Fitting a minibinder to a DUF1508 protein from Flavobacterium

This site on a Flavobacterium DUF1508 domain-containing protein poses a problem of mixed chemistry. Nonpolar side chains lie beside positive charges and exposed loop backbone, so a binder has to cover greasy surface without leaving buried polar groups unpaired.

Target sequence: MGKFVTTKKPCGKYQVILKSKAGNILLLSSEYTAKISCKKTIELLRIYSQDADKYQKKTTVDWEFYFYLKSKNGQTIGTSPKYLSTFSREQVIERIKKTAPLADVEDLS

Starting minibinder: NSSIDKFMIPIADRGIKIVEMMLAKVAKQEEEDGEDDDDLWWISVKLYDILGFLQRLKMKRERRIRQNQ

Modelled complex:
Amino acid sequence: MGKFVTTKKPCGKYQVILKSKAGNILLLSSEYTAKISCKKTIELLRIYSQDADKYQKKTTVDWEFYFYLKSKNGQTIGTSPKYLSTFSREQVIERIKKTAPLADVEDLS
Amino acid sequence: NSSIDKFMIPIADRGIKIVEMMLAKVAKQEEEDGEDDDDLWWISVKLYDILGFLQRLKMKRERRIRQNQ
Repeated sequence: MGKFVTTKKPCGKYQVILKSKAGNILLLSSEYTAKISCKKTIELLRIYSQDADKYQKKTTVDWEFYFYLKSKNGQTIGTSPKYLSTFSREQVIERIKKTAPLADVEDLS
Repeated sequence: NSSIDKFMIPIADRGIKIVEMMLAKVAKQEEEDGEDDDDLWWISVKLYDILGFLQRLKMKRERRIRQNQ
């Protein structure tokens, strides 16, 4: 099963990473000063990952494909890595929908 | 230049065909094993990325050759 992993960055801020079962990065949250913000963000990611309208798809000038996951108020709660194919991006979105509702939480901070 | 472009296009074409064959094999294996193998799924994501790169490389070089004719 996939995992939400809470990490503490060298700068002292906290970040949530959603990983697949094999450990591949699916989504990275914003960075927060308080760990409680990471716990709240995990629950928002479970909820809003299920709403297709919350995925804001982006393309760079160099034809890299990525997306933001938005909360109800328009706040960005997650950002994907960049992909070289729209099919890759869509595959990752579908994997997030399957993974996020029941993913365990691992606190490495 | 046009000489390197004409060299690169057949290489990209061969790469595209190989990646498409690999994607077909992955899809068949996923059908037989279901959706539970995360490594197999991730391989497909990587193969689609390589395919996208090769297709754009080919199109870019074909466009350059046409513009120089």

The binder lays its second helix against the target helix that carries Phe87 and Arg95, and against nearby loops and strands. All structures and binding changes here are computed, and none is confirmed by measurement. Substitutions always refer to the binder, and each step builds on the running best, initially the starting design.

Step 1. Y48W enlarges Tyr48, which rests against target Phe87. If Y48W is engineered into this binder, the target is predicted to find it a tighter partner. Trp48 meets the same residue, and its broader ring probably covers the phenyl group more fully. This variant becomes the running best.

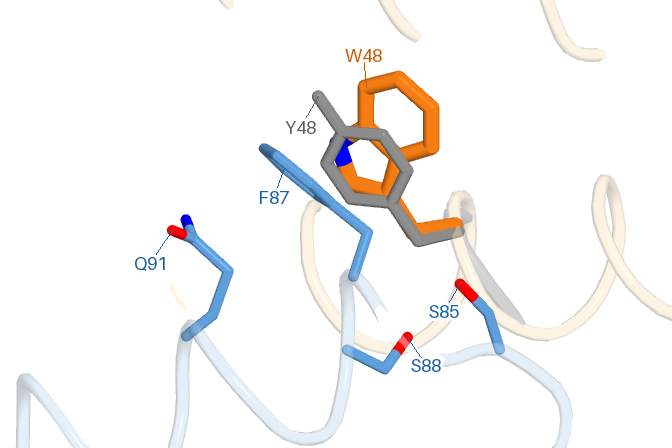
Y48W, with the old side chain in gray, the new one in orange, and target Ser85, Phe87, Ser88 and Gln91 in blue. The close-ups each come from a single predicted structure, whose polar contacts are dashed; some don't hold up in repeat predictions, and the text doesn't count them.

Step 2. V45Y/D49Q alters the middle of the second helix. Val45 touches target Gln91 and hydrogen-bonds through its backbone to target Ser88, while Asp49 bonds to target Ser88 and the backbone of target Leu84 and Ser85. The variant is expected to lose much affinity for the target. No reliable bound arrangement emerges. Crowding by tyrosine or loss of the aspartate's bonds could each be responsible.

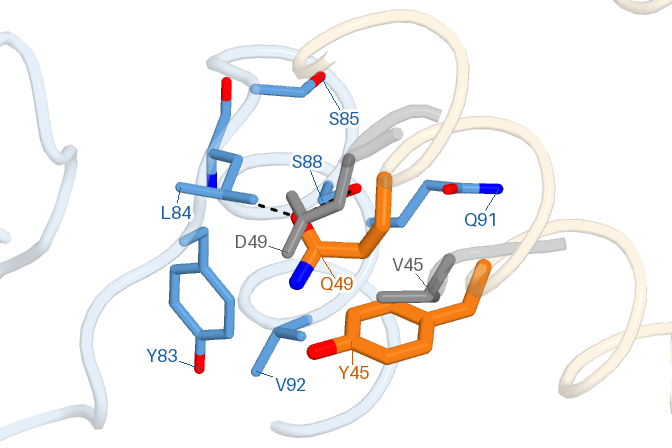
V45Y/D49Q with target Tyr83, Leu84, Ser85, Ser88 and Gln91.

Step 3. D36W/W48V/D49S/R56E replaces Trp48 and Asp49 along with loop residue Asp36, which pairs with target Arg95, and Arg56, which lies on target Trp63 and bonds to the target's Leu84 backbone. Versus the running best, the variant is predicted to be by far the weaker binder. Its position on the target is uncertain, and with charge, packing and hydrogen bonding all altered, no single cause stands out.

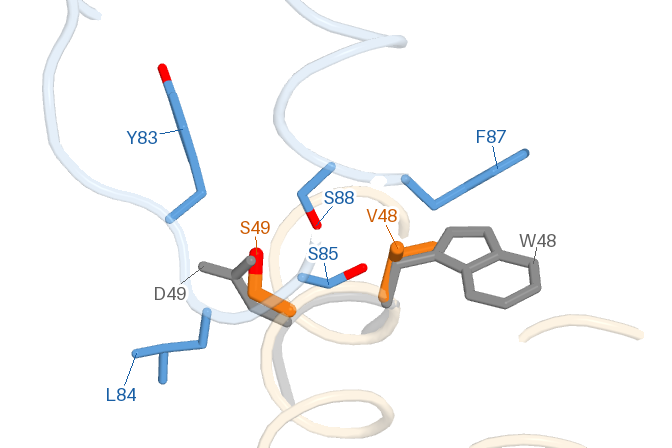
W48V and D49S laid onto the earlier design's pose, near target Leu84, Ser85, Phe87 and Ser88.

Step 4. D36Y/W41H/V45F/R56F puts rings in place of Asp36, Val45 and Arg56, which contact target Arg95, Gln91 and Trp63 respectively. It also shrinks Trp41, which sits against target Leu26, Val92 and Arg95. Relative to the running best, this makes the modelled interaction much weaker. The complex is poorly defined. Histidine may cover too little at 41, or phenylalanine may not fit at 45.

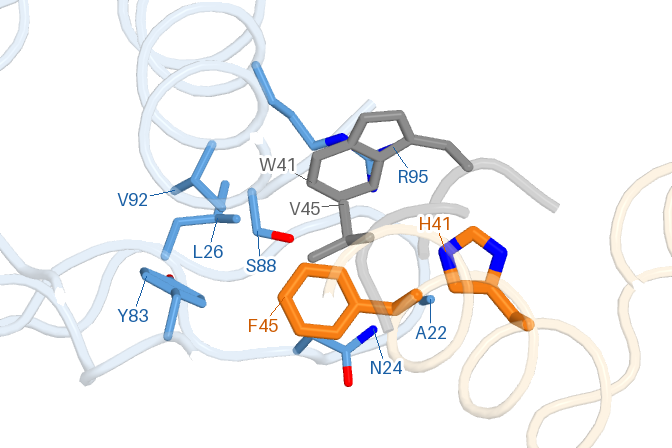
W41H and V45F among target Leu26, Tyr83, Ser88, Val92 and Arg95.

Step 5. V45S changes only the valine beside target Ser88 and Gln91. With V45S built in, the target is expected to find the binder a far looser partner. The variant cannot be placed with confidence. Serine could make the same backbone hydrogen bond, so the loss probably comes from giving up valine's nonpolar bulk.

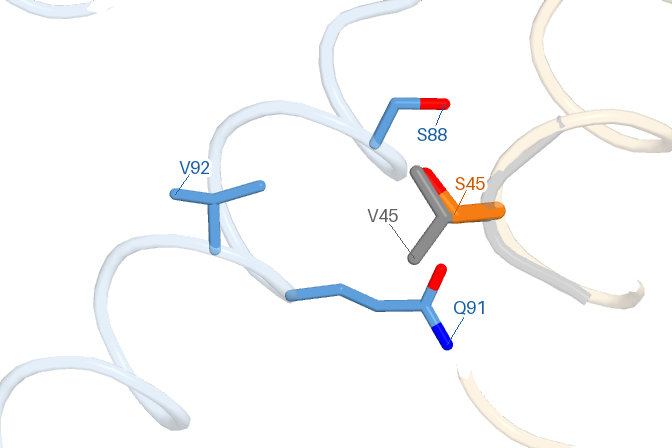
V45S beside target Ser88, Gln91 and Val92.

Step 6. D36E/D49E/F53W/R56F lengthens the aspartates facing target Arg95 and the target's Leu84 loop, enlarges Phe53, which grazes that leucine, and replaces Arg56 on target Trp63. The variant is predicted to lose affinity. Glu36 lacks the salt bridge, Glu49 keeps only part of the hydrogen bonding, and Trp53 still only skims the target. Phe56 retains the packing but not the backbone bond. These polar losses probably outweigh a new bond from binder Asp38 to the backbone of target Lys21.

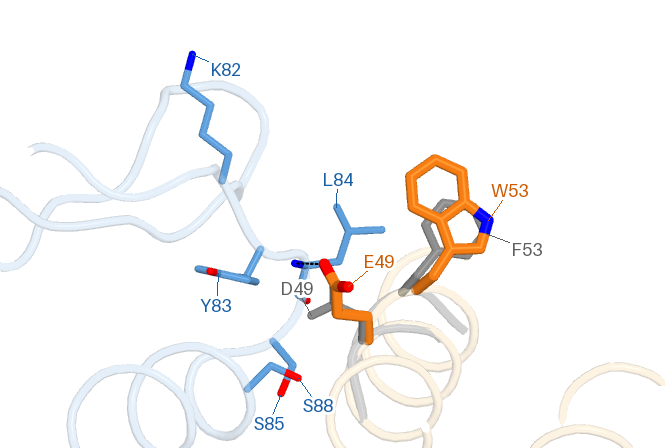
D49E and F53W beside target Tyr83, Leu84, Ser85 and Ser88.

Step 7. W48Y/R56K restores tyrosine opposite target Phe87 and swaps the arginine that contacts target Trp63 and Leu84. Versus the running best, the variant is computed to be much the weaker binder. Tyr48 touches target Phe87 and Gln91, while Lys56 leaves the arginine's partners for the backbone of target Asp62. Undoing step 1 likely explains part of the drop, and lost packing at 56 may add to it.

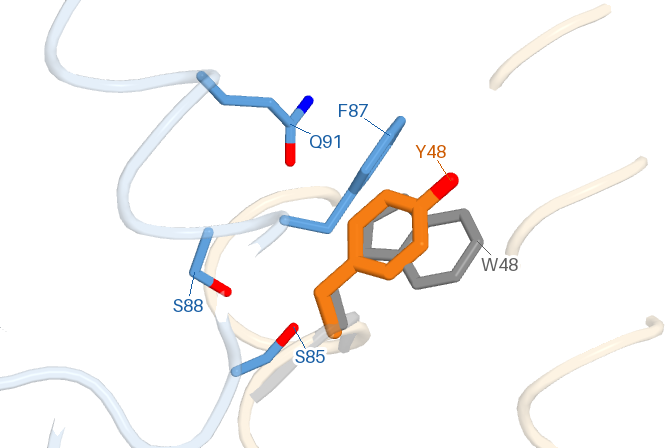
W48Y with target Ser85, Phe87, Ser88 and Gln91.

Step 8. D38N/D39Y/D49N/F53V neutralizes Asp38, which bonds to target Ser20 and Ala22 and pairs with target Arg95, and Asp49 at the target's Leu84 loop. Asp39 and Phe53 only brush the target. Relative to the running best, the set makes the predicted interaction weaker. Asn38 trades its salt bridge for a hydrogen bond and loses its loop bonds. Asn49 keeps its hydrogen bonds, Val53 meets target Leu84, and Tyr39 finds no lasting partner. Position 38 is a plausible cause, though it is not isolated.

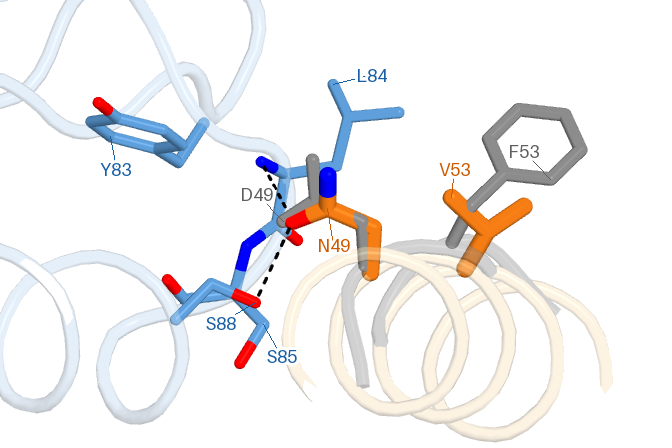
D49N and F53V near target Tyr83, Leu84, Ser85 and Ser88.

Step 9. V45T exchanges a methyl for a hydroxyl on the valine touching target Gln91. If V45T is introduced, the target is predicted to find the binder a much looser partner. Thr45 keeps the backbone bond but leans on target Ser88 instead. Since the shape hardly changes, the likely cost is putting a polar group in a sheltered spot.

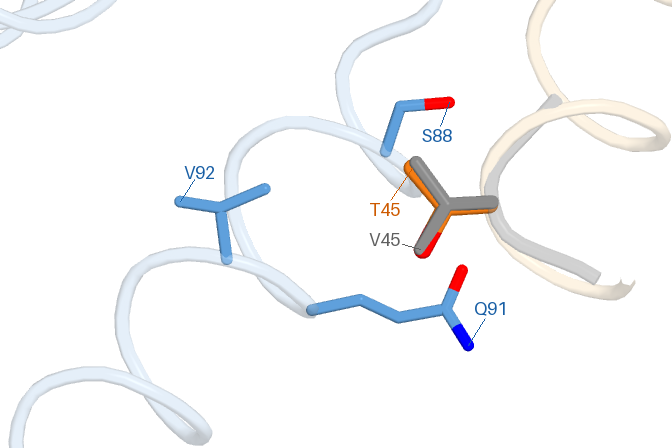
V45T next to target Ser88, Gln91 and Val92.

Step 10. W41F/S44N trims the ring lying on target Leu26, Val92 and Arg95, and replaces Ser44, which has no stable contact. The variant is expected to gain affinity for the target. Phe41 settles against target Gln91, Val92 and Arg95, and Asn44 hydrogen-bonds to that glutamine. Binder Glu35, Asp38 and Trp42 gain bonds to target Arg95, Lys21 and Ser20 respectively. The helix may seat better, though the credit cannot be divided between the substitutions. Both are carried forward.

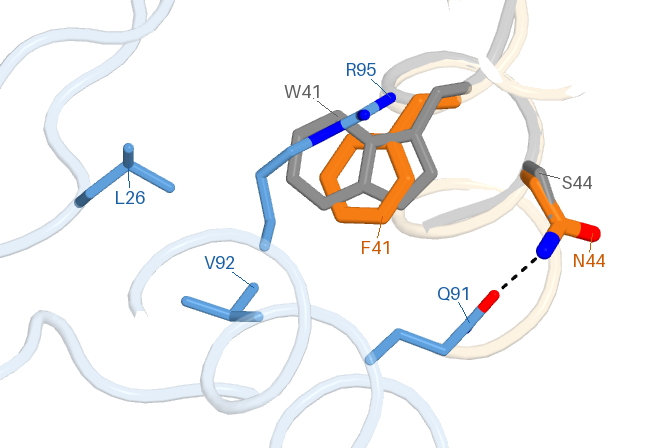
W41F/S44N with target Leu26, Gln91, Val92 and Arg95.

Step 11. R56H replaces Arg56, whose steady contact in this design is with target Trp63. Versus the running best, the variant is predicted to be about as good a binder. His56 lies on the same ring, suggesting that one flat group can stand in for another here. The running best keeps arginine.

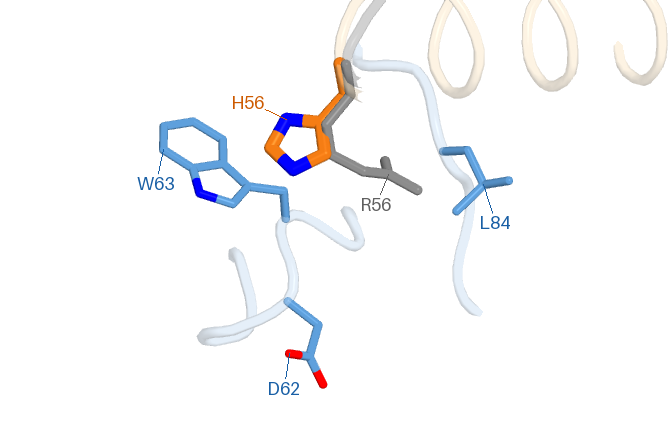
R56H near target Asp62, Trp63 and Leu84.

Step 12. F41M puts a flexible chain in place of the ring against target Gln91, Val92 and Arg95. Relative to the running best, F41M makes the computed interaction far weaker. Met41 holds only the arginine, and despite small gains elsewhere, binder Asp38 and Trp42 lose their new bonds. A rigid ring probably both fills this patch and positions its neighbours.

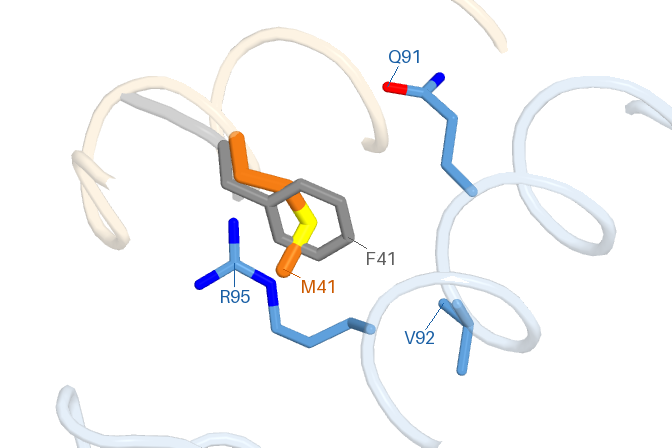
F41M beside target Gln91, Val92 and Arg95.

Step 13. K46Q/D49S changes Lys46, which just reaches target Asn24, and shortens Asp49 at target Tyr83, Leu84, Ser85 and Ser88. If this pair is engineered in, the target is expected to find the binder a looser partner. Gln46 makes no persistent contact, Ser49 lets go of target Tyr83 and Ser85, and binder Asp38 and Trp42 again lose bonds. Serine may be too short to engage the whole loop.

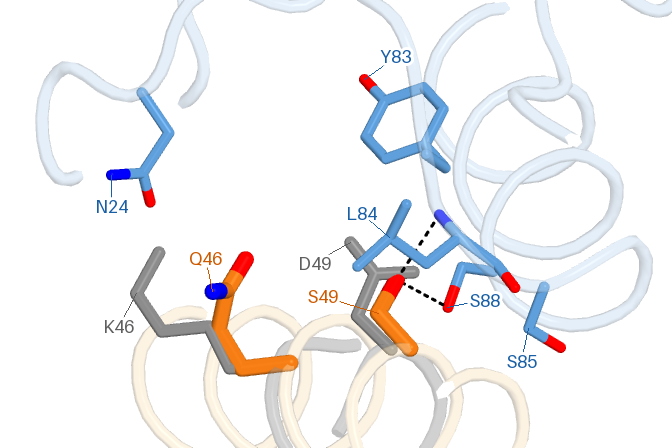
K46Q/D49S with target Asn24, Tyr83, Leu84, Ser85 and Ser88.

Step 14. D39Y/F41A replaces Asp39, at the edge of target Ala22, and Phe41, against target Gln91, Val92 and Arg95. The variant is predicted to lose a great deal of affinity. Tyr39 stays unengaged, Ala41 scarcely reaches the arginine, and binder Trp42 parts from target Ser20. In light of step 12, the missing ring is the likelier cause.

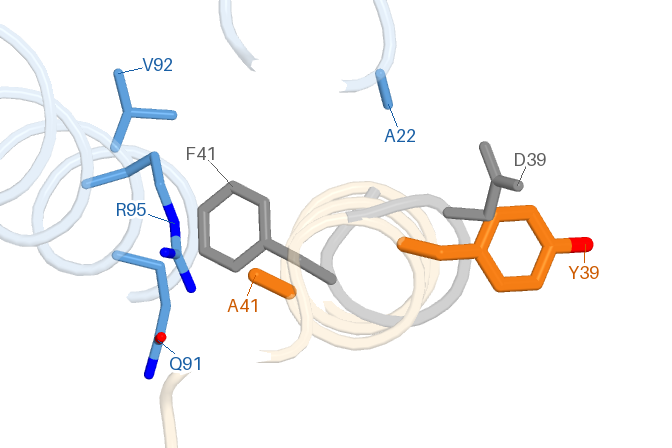
D39Y/F41A with target Ala22, Gln91, Val92 and Arg95.

Step 15. E35D/G52D/R56K/R63L shortens Glu35, the loop residue paired with target Lys98. It also changes Gly52, close to target Leu84, Arg56, on target Trp63, and binder Arg63, which has no regular partner. Versus the running best, the variant is expected to be a much weaker binder. No dependable complex is obtained, so contacts cannot explain the result, although lysine at 56 also features in step 7.

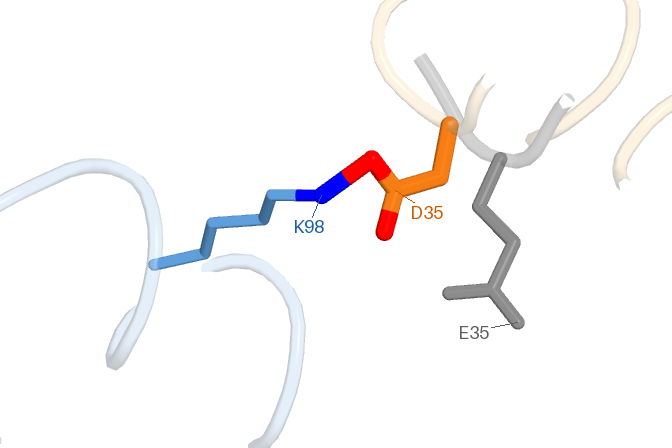
E35D beside target Lys98.

Step 16. E35I/N44S/W48Y/D49F replaces the residues facing target Lys98, Gln91, Phe87 and the Leu84 loop, in that order. Relative to the running best, this makes the predicted interaction far weaker. The binding geometry is unresolved. Isoleucine cannot form a salt bridge and a phenyl ring cannot replace aspartate's hydrogen bonds, so several losses probably add up.

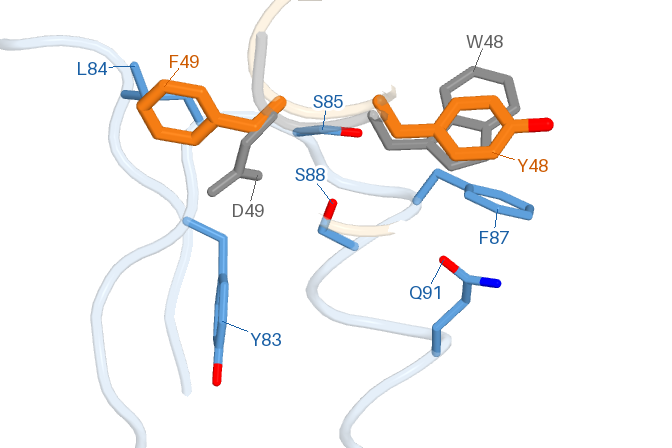
W48Y and D49F near target Leu84, Ser85, Phe87 and Ser88.

Step 17. S2I/D13T/Q29K/D37N changes three first-helix residues that make no sustained target contact, plus loop residue Asp37, which grazes target Arg95. With these substitutions in place, the target is predicted to find the binder a tighter partner. None of the new side chains holds on to the target, so the contacts do not explain the gain. All four pass into the running best.

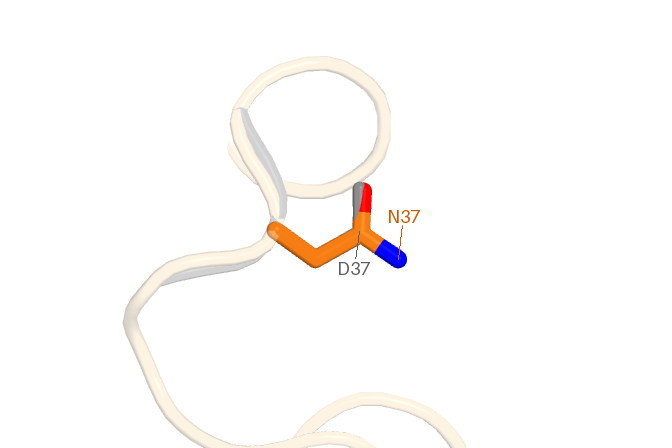
D37N, with no target residue near enough to draw.

Step 18. D49T/F53M replaces Asp49, bonded to target Leu84, Ser85 and Ser88, and Phe53, at the fringe of that leucine. The variant is computed to lose affinity heavily. It adopts no trustworthy position on the target. Neutral, branched threonine may fit the loop poorly, though methionine could contribute.

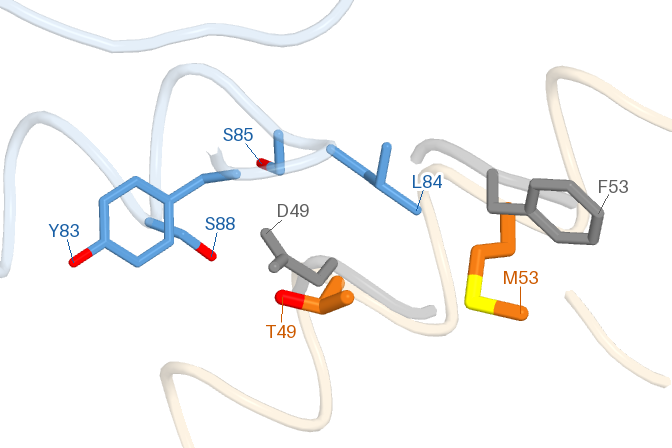
D49T/F53M beside target Tyr83, Leu84, Ser85 and Ser88.

Step 19. W42Q/W48Y/D49S/R56N replaces Trp42, which bonds to target Ser20 and spreads over target Asn24, Leu26 and Val92, together with the residues facing target Phe87, Leu84 and Trp63. Versus the running best, the variant is predicted to be much the weaker binder. Its placement is unreliable, plausibly because smaller side chains thin out the packing all along the helix.

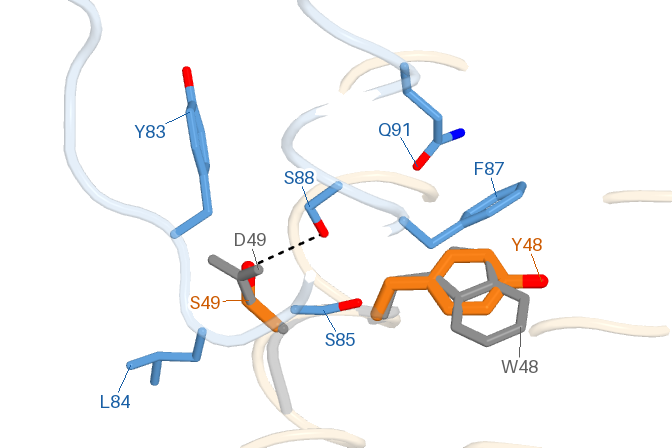
W48Y and D49S with target Leu84, Ser85, Phe87 and Ser88.

The overall best is the design from step 17, which carries S2I/D13T/Q29K/D37N/W41F/S44N/Y48W. It is predicted to bind far better than the starting design, and its interface is modelled with confidence.

Final sequence: NISIDKFMIPIATRGIKIVEMMLAKVAKKEEEDGEDNDDLFWINVKLWDILGFLQRLKMKRERRIRQNQ

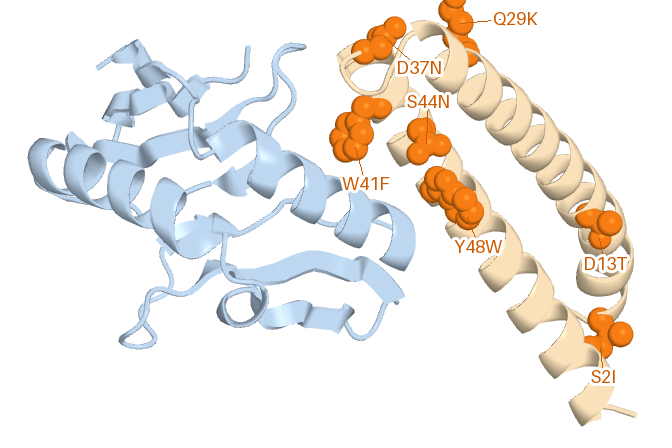
The final complex, with the target in pale blue, the binder in pale orange and side chains that differ from the start as orange spheres.

For this target, the predictions favor a helix with a closely fitted nonpolar face. They prefer phenylalanine at binder position 41 against target Val92 and Arg95, valine at 45, and tryptophan at 48 against target Phe87, each supported by a single-substitution comparison. Phe41 is favored over tryptophan in company with Asn44. Trp42 extends the same face, although it is never varied alone.

Around that face, the models favor acidic side chains: Glu35 for target Lys98, Asp38 for target Arg95 and the Ser20 loop, and Asp49 for target Leu84, Ser85 and Ser88. Every variant lacking Asp49 is predicted to bind less well, but all carry other substitutions, as do those at 35 and 38. At 56, arginine or histidine serves against target Trp63. The predictions argue against polar residues at 45, against removing the ring at 41 and, less certainly, against large rings at 45, lysine at 56 and changing the length or charge of Asp49.